The target is the mercuric transport protein periplasmic component from Betaproteobacteria.

Target sequence: MRNILMIAATNLWVSVALAGAPQTVTLDVKNMYCDLCPVTVRKSLEHVPGVAEAKVDFAQKTATVKFDPDRATAAVLVKATTDAGFPSAVHK

Starting minibinder sequence: SRRRRIVERQRERMIALLERYRDVVPSAPEAIRRLRGMEGQDSEDAIIRKTIIVMKAVDALVEKLGGPVAEEILREFNEIMSPLVPLAQ

All structures and binding changes described here come from computational prediction, and none is measured.

## Mutant 1: S82A

Problem: The reference, meaning the best design so far, begins as the starting binder. Does S82A, in its helix 4, undermine what it already does well?

Solution: Yes, predicted binding weakens. S82 forms a hydrogen bond with D35 in a target loop. Alanine has no hydroxyl and only grazes that aspartate, so the missing bond probably explains the loss. S82 stays.

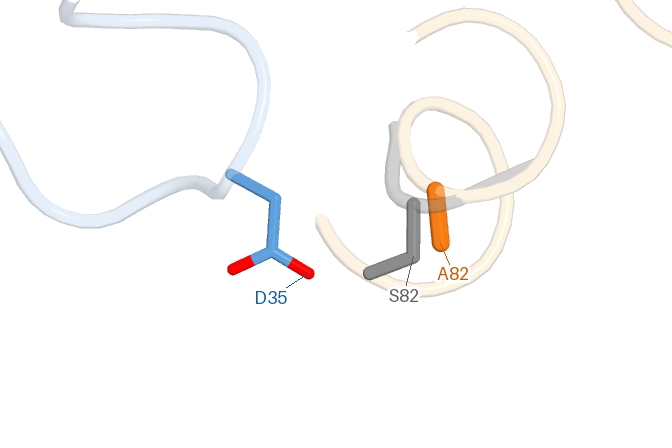
S82A beside the target's D35, with the old side chain in gray, the new one in orange and target residues in blue. Dashes in these pictures mark polar contacts in a single prediction; some don't hold up in repeat predictions, and the text doesn't count them.

## Mutant 2: A88L

Problem: Would A88L, in the binder's C-terminal loop, be a step backward?

Solution: Yes, modelled binding worsens. A88 only brushes the target's L36, V39 and K43. Leucine settles against L36 and V39, but the binder's I48 loses contact with the target's T40. The longer side chain may win its local packing at the expense of the fit nearby. The mutation is dropped.

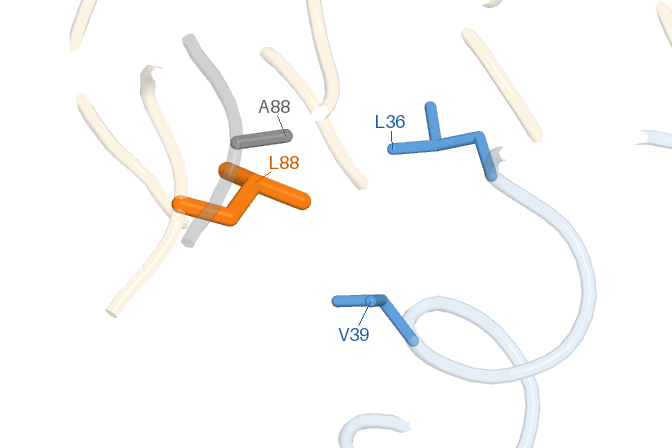
A88L with the target's L36 and V39.

## Mutant 3: D59E and L84Q

Problem: Comment on whether D59E in helix 3, together with L84Q in helix 4, favours or disfavours binding.

Solution: The pair strongly disfavours predicted binding. In the reference, D59 hydrogen-bonds to the target's N31 and L84 rests against the target's L36. The mutant cannot be placed reliably on the target, so its contacts are unknown. Lengthening the acid could spoil the hydrogen bond, and glutamine is a poorer partner for leucine, but neither effect is isolated. Both mutations are discarded.

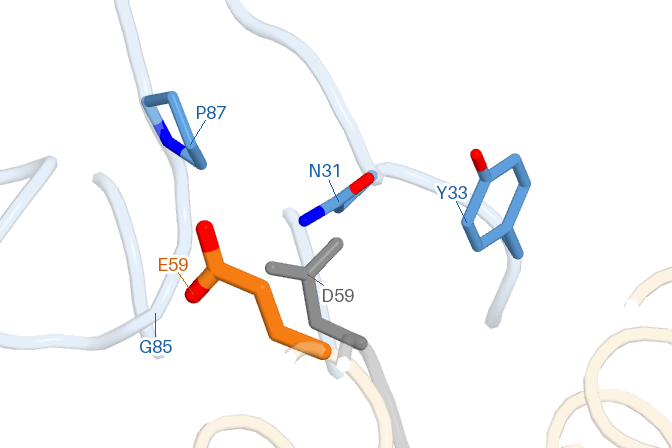
D59E with the target's N31, Y33, G85 and P87.

## Mutant 4: A88V

Problem: Does A88V, in the C-terminal loop, undermine the reference's hold on the target?

Solution: No, it builds on it, and predicted binding improves. Valine turns alanine's glancing contacts into packing against the target's L36, V39 and K43. The backbone of the binder's Q89 also gains a hydrogen bond to the target's R42. Unlike leucine, this compact branched side chain seems to fill the space without displacing I48. The mutant becomes the reference.

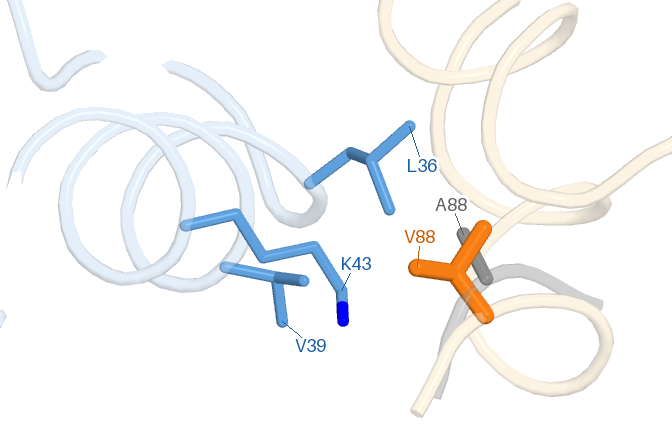
A88V with the target's L36, V39 and K43.

## Mutant 5: V58L and N78H

Problem: Would V58L in helix 3, combined with N78H in helix 4, set the binder back?

Solution: Yes, computed binding worsens sharply. V58 skims the target's Y33, while L58 finds no lasting partner. N78 lies against the target's C34 and hydrogen-bonds to the backbone of D35. Histidine touches and bonds to D35 but leaves C34, and the binder's S82 loses its own bond to D35. The ring may disturb this polar network, though V58L could share the blame. Neither is kept.

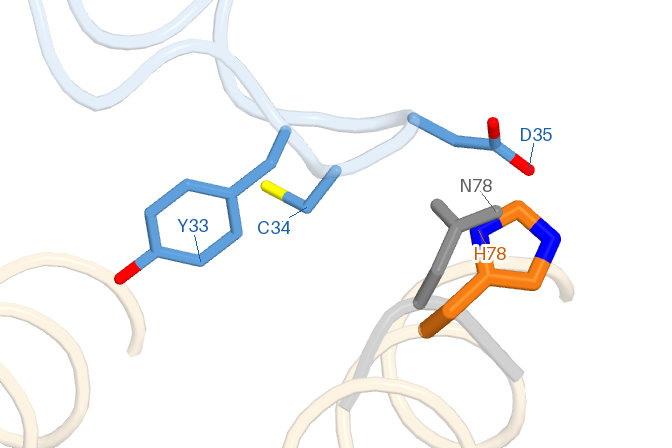
N78H with the target's Y33, C34 and D35.

## Mutant 6: L74F

Problem: Comment on how L74F, in helix 4, affects binding to the target.

Solution: It disfavours binding in the prediction. L74 leans against the target's Y33. Phenylalanine might seem a natural partner for tyrosine, yet it makes no consistent target contact, and the binder's F77 loses Y33 too. A rigid ring probably fits here less easily than a flexible chain. The reference is unchanged.

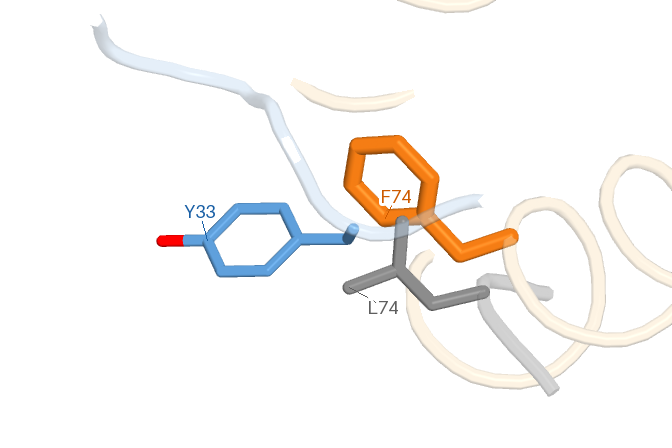
L74F beside the target's Y33.

## Mutant 7: E44R

Problem: Does E44R, in helix 3, undermine what the reference does well?

Solution: Yes, and the predicted loss is large. E44 forms a salt bridge with the target's K43. Arginine puts a positive charge near that lysine and engages nothing steadily, which suggests repulsion. Farther away, the binder's K56 shifts its packing from the target's G85 to D83, F77 leaves the target's Y33, and Q89 loses its bond to the target's R42. E44 stays.

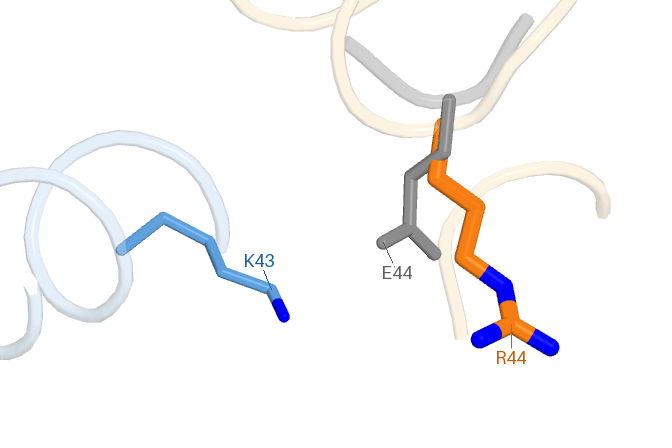
E44R beside the target's K43.

## Mutant 8: K56S

Problem: Would K56S, in helix 3, be a step backward for this binder?

Solution: Yes, modelled binding falls steeply. K56 hydrogen-bonds to the backbone of the target's D83 and lies along G85. Serine keeps neither contact, and the binder's F77 also parts from the target's Y33. Although serine can donate a hydrogen bond, it is probably too short to reach. The lysine is retained.

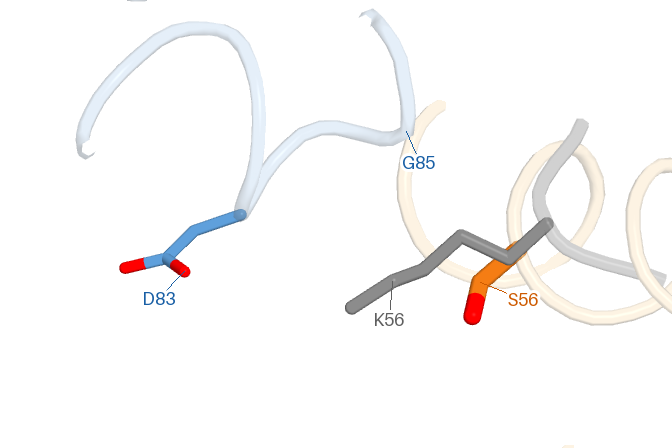
K56S with the target's D83 and G85.

## Mutant 9: I52F

Problem: Comment on whether I52F, in helix 3, favours or disfavours binding.

Solution: It heavily disfavours computed binding. I52 spans T40 and A84, both in target helices, whereas phenylalanine keeps only A84. Both side chains are hydrophobic, so shape is the likely difference: branched isoleucine suits a spot that a broad, flat ring does not. I52 stays.

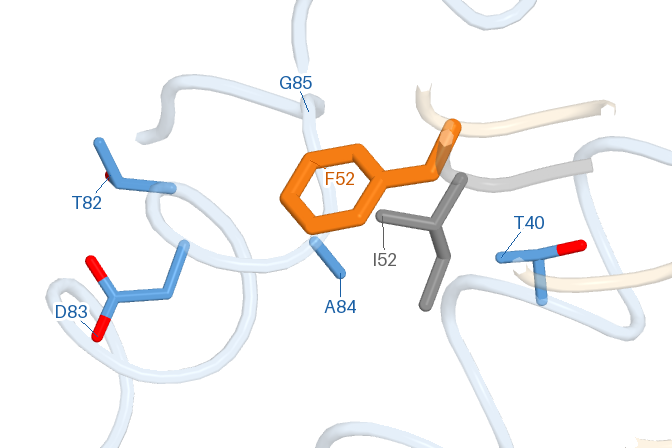
I52F with the target's T40, T82, D83, A84 and G85.

## Mutant 10: L74Q and F77Y

Problem: Do L74Q and F77Y, both in helix 4, undermine the reference's interface?

Solution: No, together they improve predicted binding. Q74 meets the target's Y33 as leucine did, and Y77 meets Y33 and C34 as phenylalanine did. Elsewhere, the binder's K56, M81 and L84 lose packing with the target's G85, C34 and L36, respectively, so the contacts do not explain the gain. More polar side chains may suit this region, but neither mutation can be credited alone. Both enter the reference.

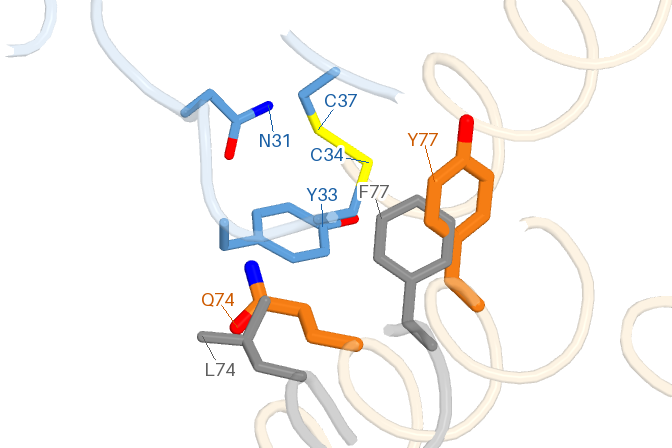
L74Q and F77Y with the target's N31, Y33, C34 and C37.

## Mutant 11: D59A

Problem: Would D59A, in helix 3, be a step backward?

Solution: Yes, binding is predicted to worsen. Alanine cannot make aspartate's hydrogen bond to the target's N31 and hardly reaches it. The binder's I48 also loses the target's T40. New packing by the binder's E44, M55 and M81, against the target's K43, N31 and C34, apparently does not compensate. D59 is kept.

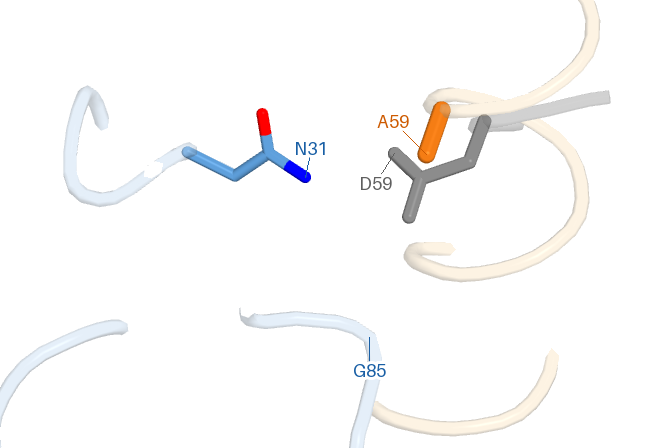
D59A with the target's N31 and G85.

## Mutant 12: M55Q

Problem: Comment on what M55Q, in helix 3, does for binding.

Solution: It favours modelled binding. M55 nestles among the target's Y33, G85 and F86. Glutamine gives up Y33 but keeps the others and adds hydrogen bonds to the backbones of N31 and G85. The binder's K56, D59 and M81 also gain packing with the target's A84, N31 and C34. An amide of about methionine's length likely satisfies loop backbone groups that methionine only covers. This mutant becomes the reference.

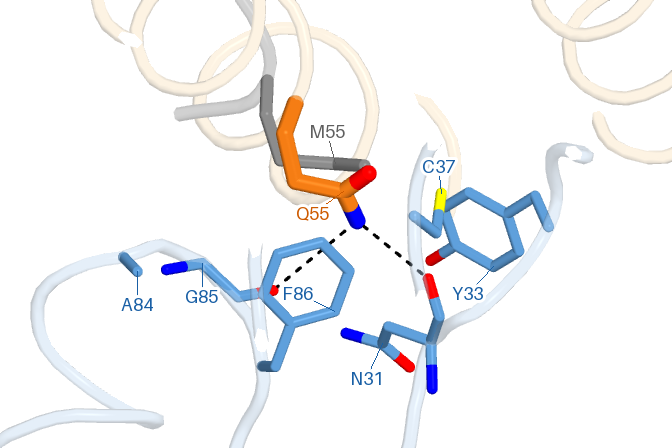
M55Q with the target's N31, Y33, C37, A84, G85 and F86.

## Mutant 13: Q55Y

Problem: Does Q55Y undermine what the reference achieves at this helix 3 position?

Solution: Yes, predicted binding drops a long way. Tyrosine keeps the bond to the target's N31 backbone and touches N31, C37, G85 and F86, but forfeits the bond to G85. The binder's D59 and M81 lose packing with the target's N31 and C34, and S82 loses its bond to the target's D35. The bulky ring probably pushes neighbouring contacts apart. Q55 stays.

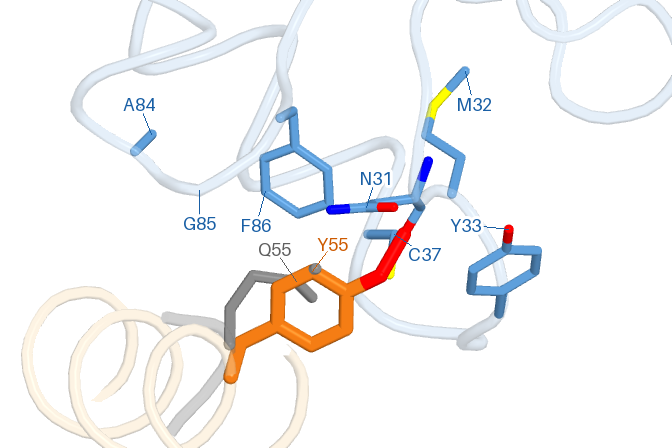
Q55Y with the target's N31, M32, Y33, C37, A84, G85 and F86.

## Mutant 14: D59N

Problem: Would D59N, in helix 3, set this binder back?

Solution: No, in the prediction it is more like standing still. Like aspartate, asparagine touches and hydrogen-bonds to the target's N31. It also bonds to the target's G85 backbone, while the binder's Q55 loses that bond. The binder's K56 trades the target's A84 for G85, and V62 reaches the target's Y33. Size and hydrogen bonding seem to matter more here than charge. The reference keeps D59.

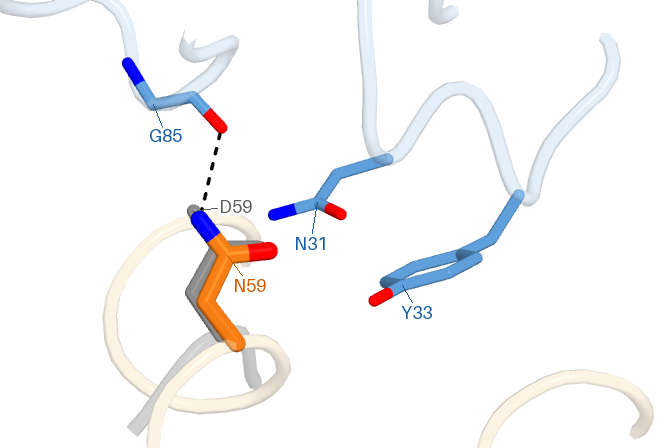
D59N with the target's N31, Y33 and G85.

## Mutant 15: L84R and Q89N

Problem: Comment on whether L84R in helix 4, paired with Q89N in the C-terminal loop, favours or disfavours binding.

Solution: The pair disfavours computed binding. Arginine finds no stable contact at position 84, where leucine can lie against the target's L36. N89 preserves the bond to the target's R42, which uses the binder's backbone. The binder's T51 moves from the target's L36 to T40, and Q55 loses its bonds to the target's N31 and G85, despite new packing by the binder's I48 and N78. L84R is the likelier cause, but it is not tested alone. Neither is adopted.

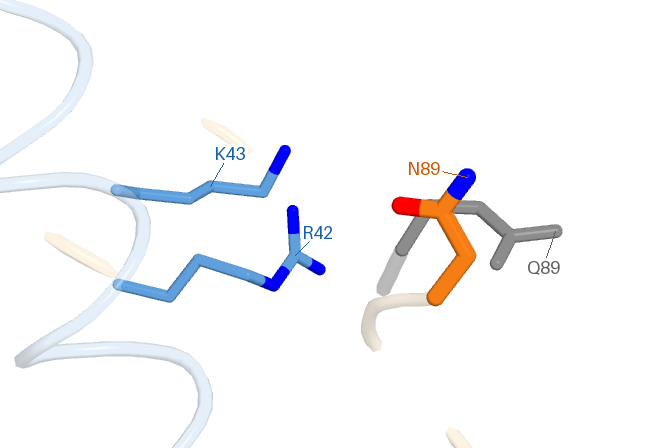
Q89N with the target's R42 and K43.

## Mutant 16: Q55S and D59S

Problem: Do Q55S and D59S, a turn apart in helix 3, undermine the reference?

Solution: Yes, predicted binding suffers greatly. S55 touches the target's F86 and bonds to N31 through its own backbone, but loses glutamine's hold on G85. S59 touches N31 without aspartate's hydrogen bond. The binder's K56 loses its bond to the target's D83, and V88 leaves the target's V39, although some packing appears elsewhere. The serines are probably too short to sustain the network, and their separate effects are unknown. Both are discarded.

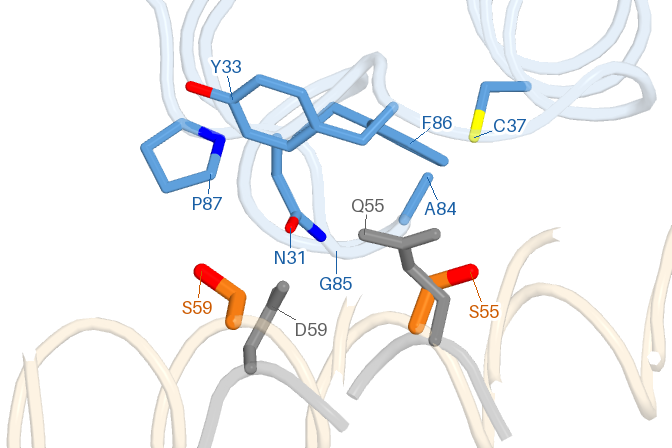
Q55S and D59S with the target's N31, Y33, C37, A84, G85, F86 and P87.

## What the target wants

The best design is mutant 12, which carries M55Q, L74Q, F77Y and A88V. Its interface is confidently modelled, and it is predicted to bind far better than the starting binder.

Final sequence: SRRRRIVERQRERMIALLERYRDVVPSAPEAIRRLRGMEGQDSEDAIIRKTIIVQKAVDALVEKLGGPVAEEIQREYNEIMSPLVPLVQ

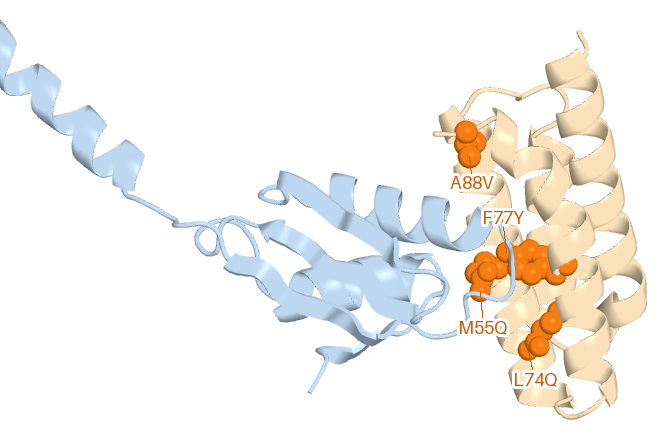
The final complex, with the target in pale blue, the binder in pale orange and side chains that differ from the start as orange spheres.

Along binder helix 3, the predictions favour an acid at 44 facing the target's K43, isoleucine at 52 between T40 and A84, and a long donor such as lysine at 56 to reach the D83 backbone. The target's N31 and G85 loops suit glutamine at 55, with aspartate or asparagine at 59.

Along helix 4, they favour Q74 and Y77 as a pair against the target's Y33 and C34, and keeping N78 and S82 as hydrogen-bond partners for D35. The target helix bearing L36, V39 and T40 meets the binder's I48, T51, M81, L84 and V85, though only position 84 is varied, and never alone. At 88, valine does better than alanine or leucine.

The predictions advise against aromatic rings at 52, 55 and 74, a positive charge at 44, and shortening the polar side chains at 56, 59 and 82. Extra bulk appears to help only when it leaves the neighbouring contacts intact.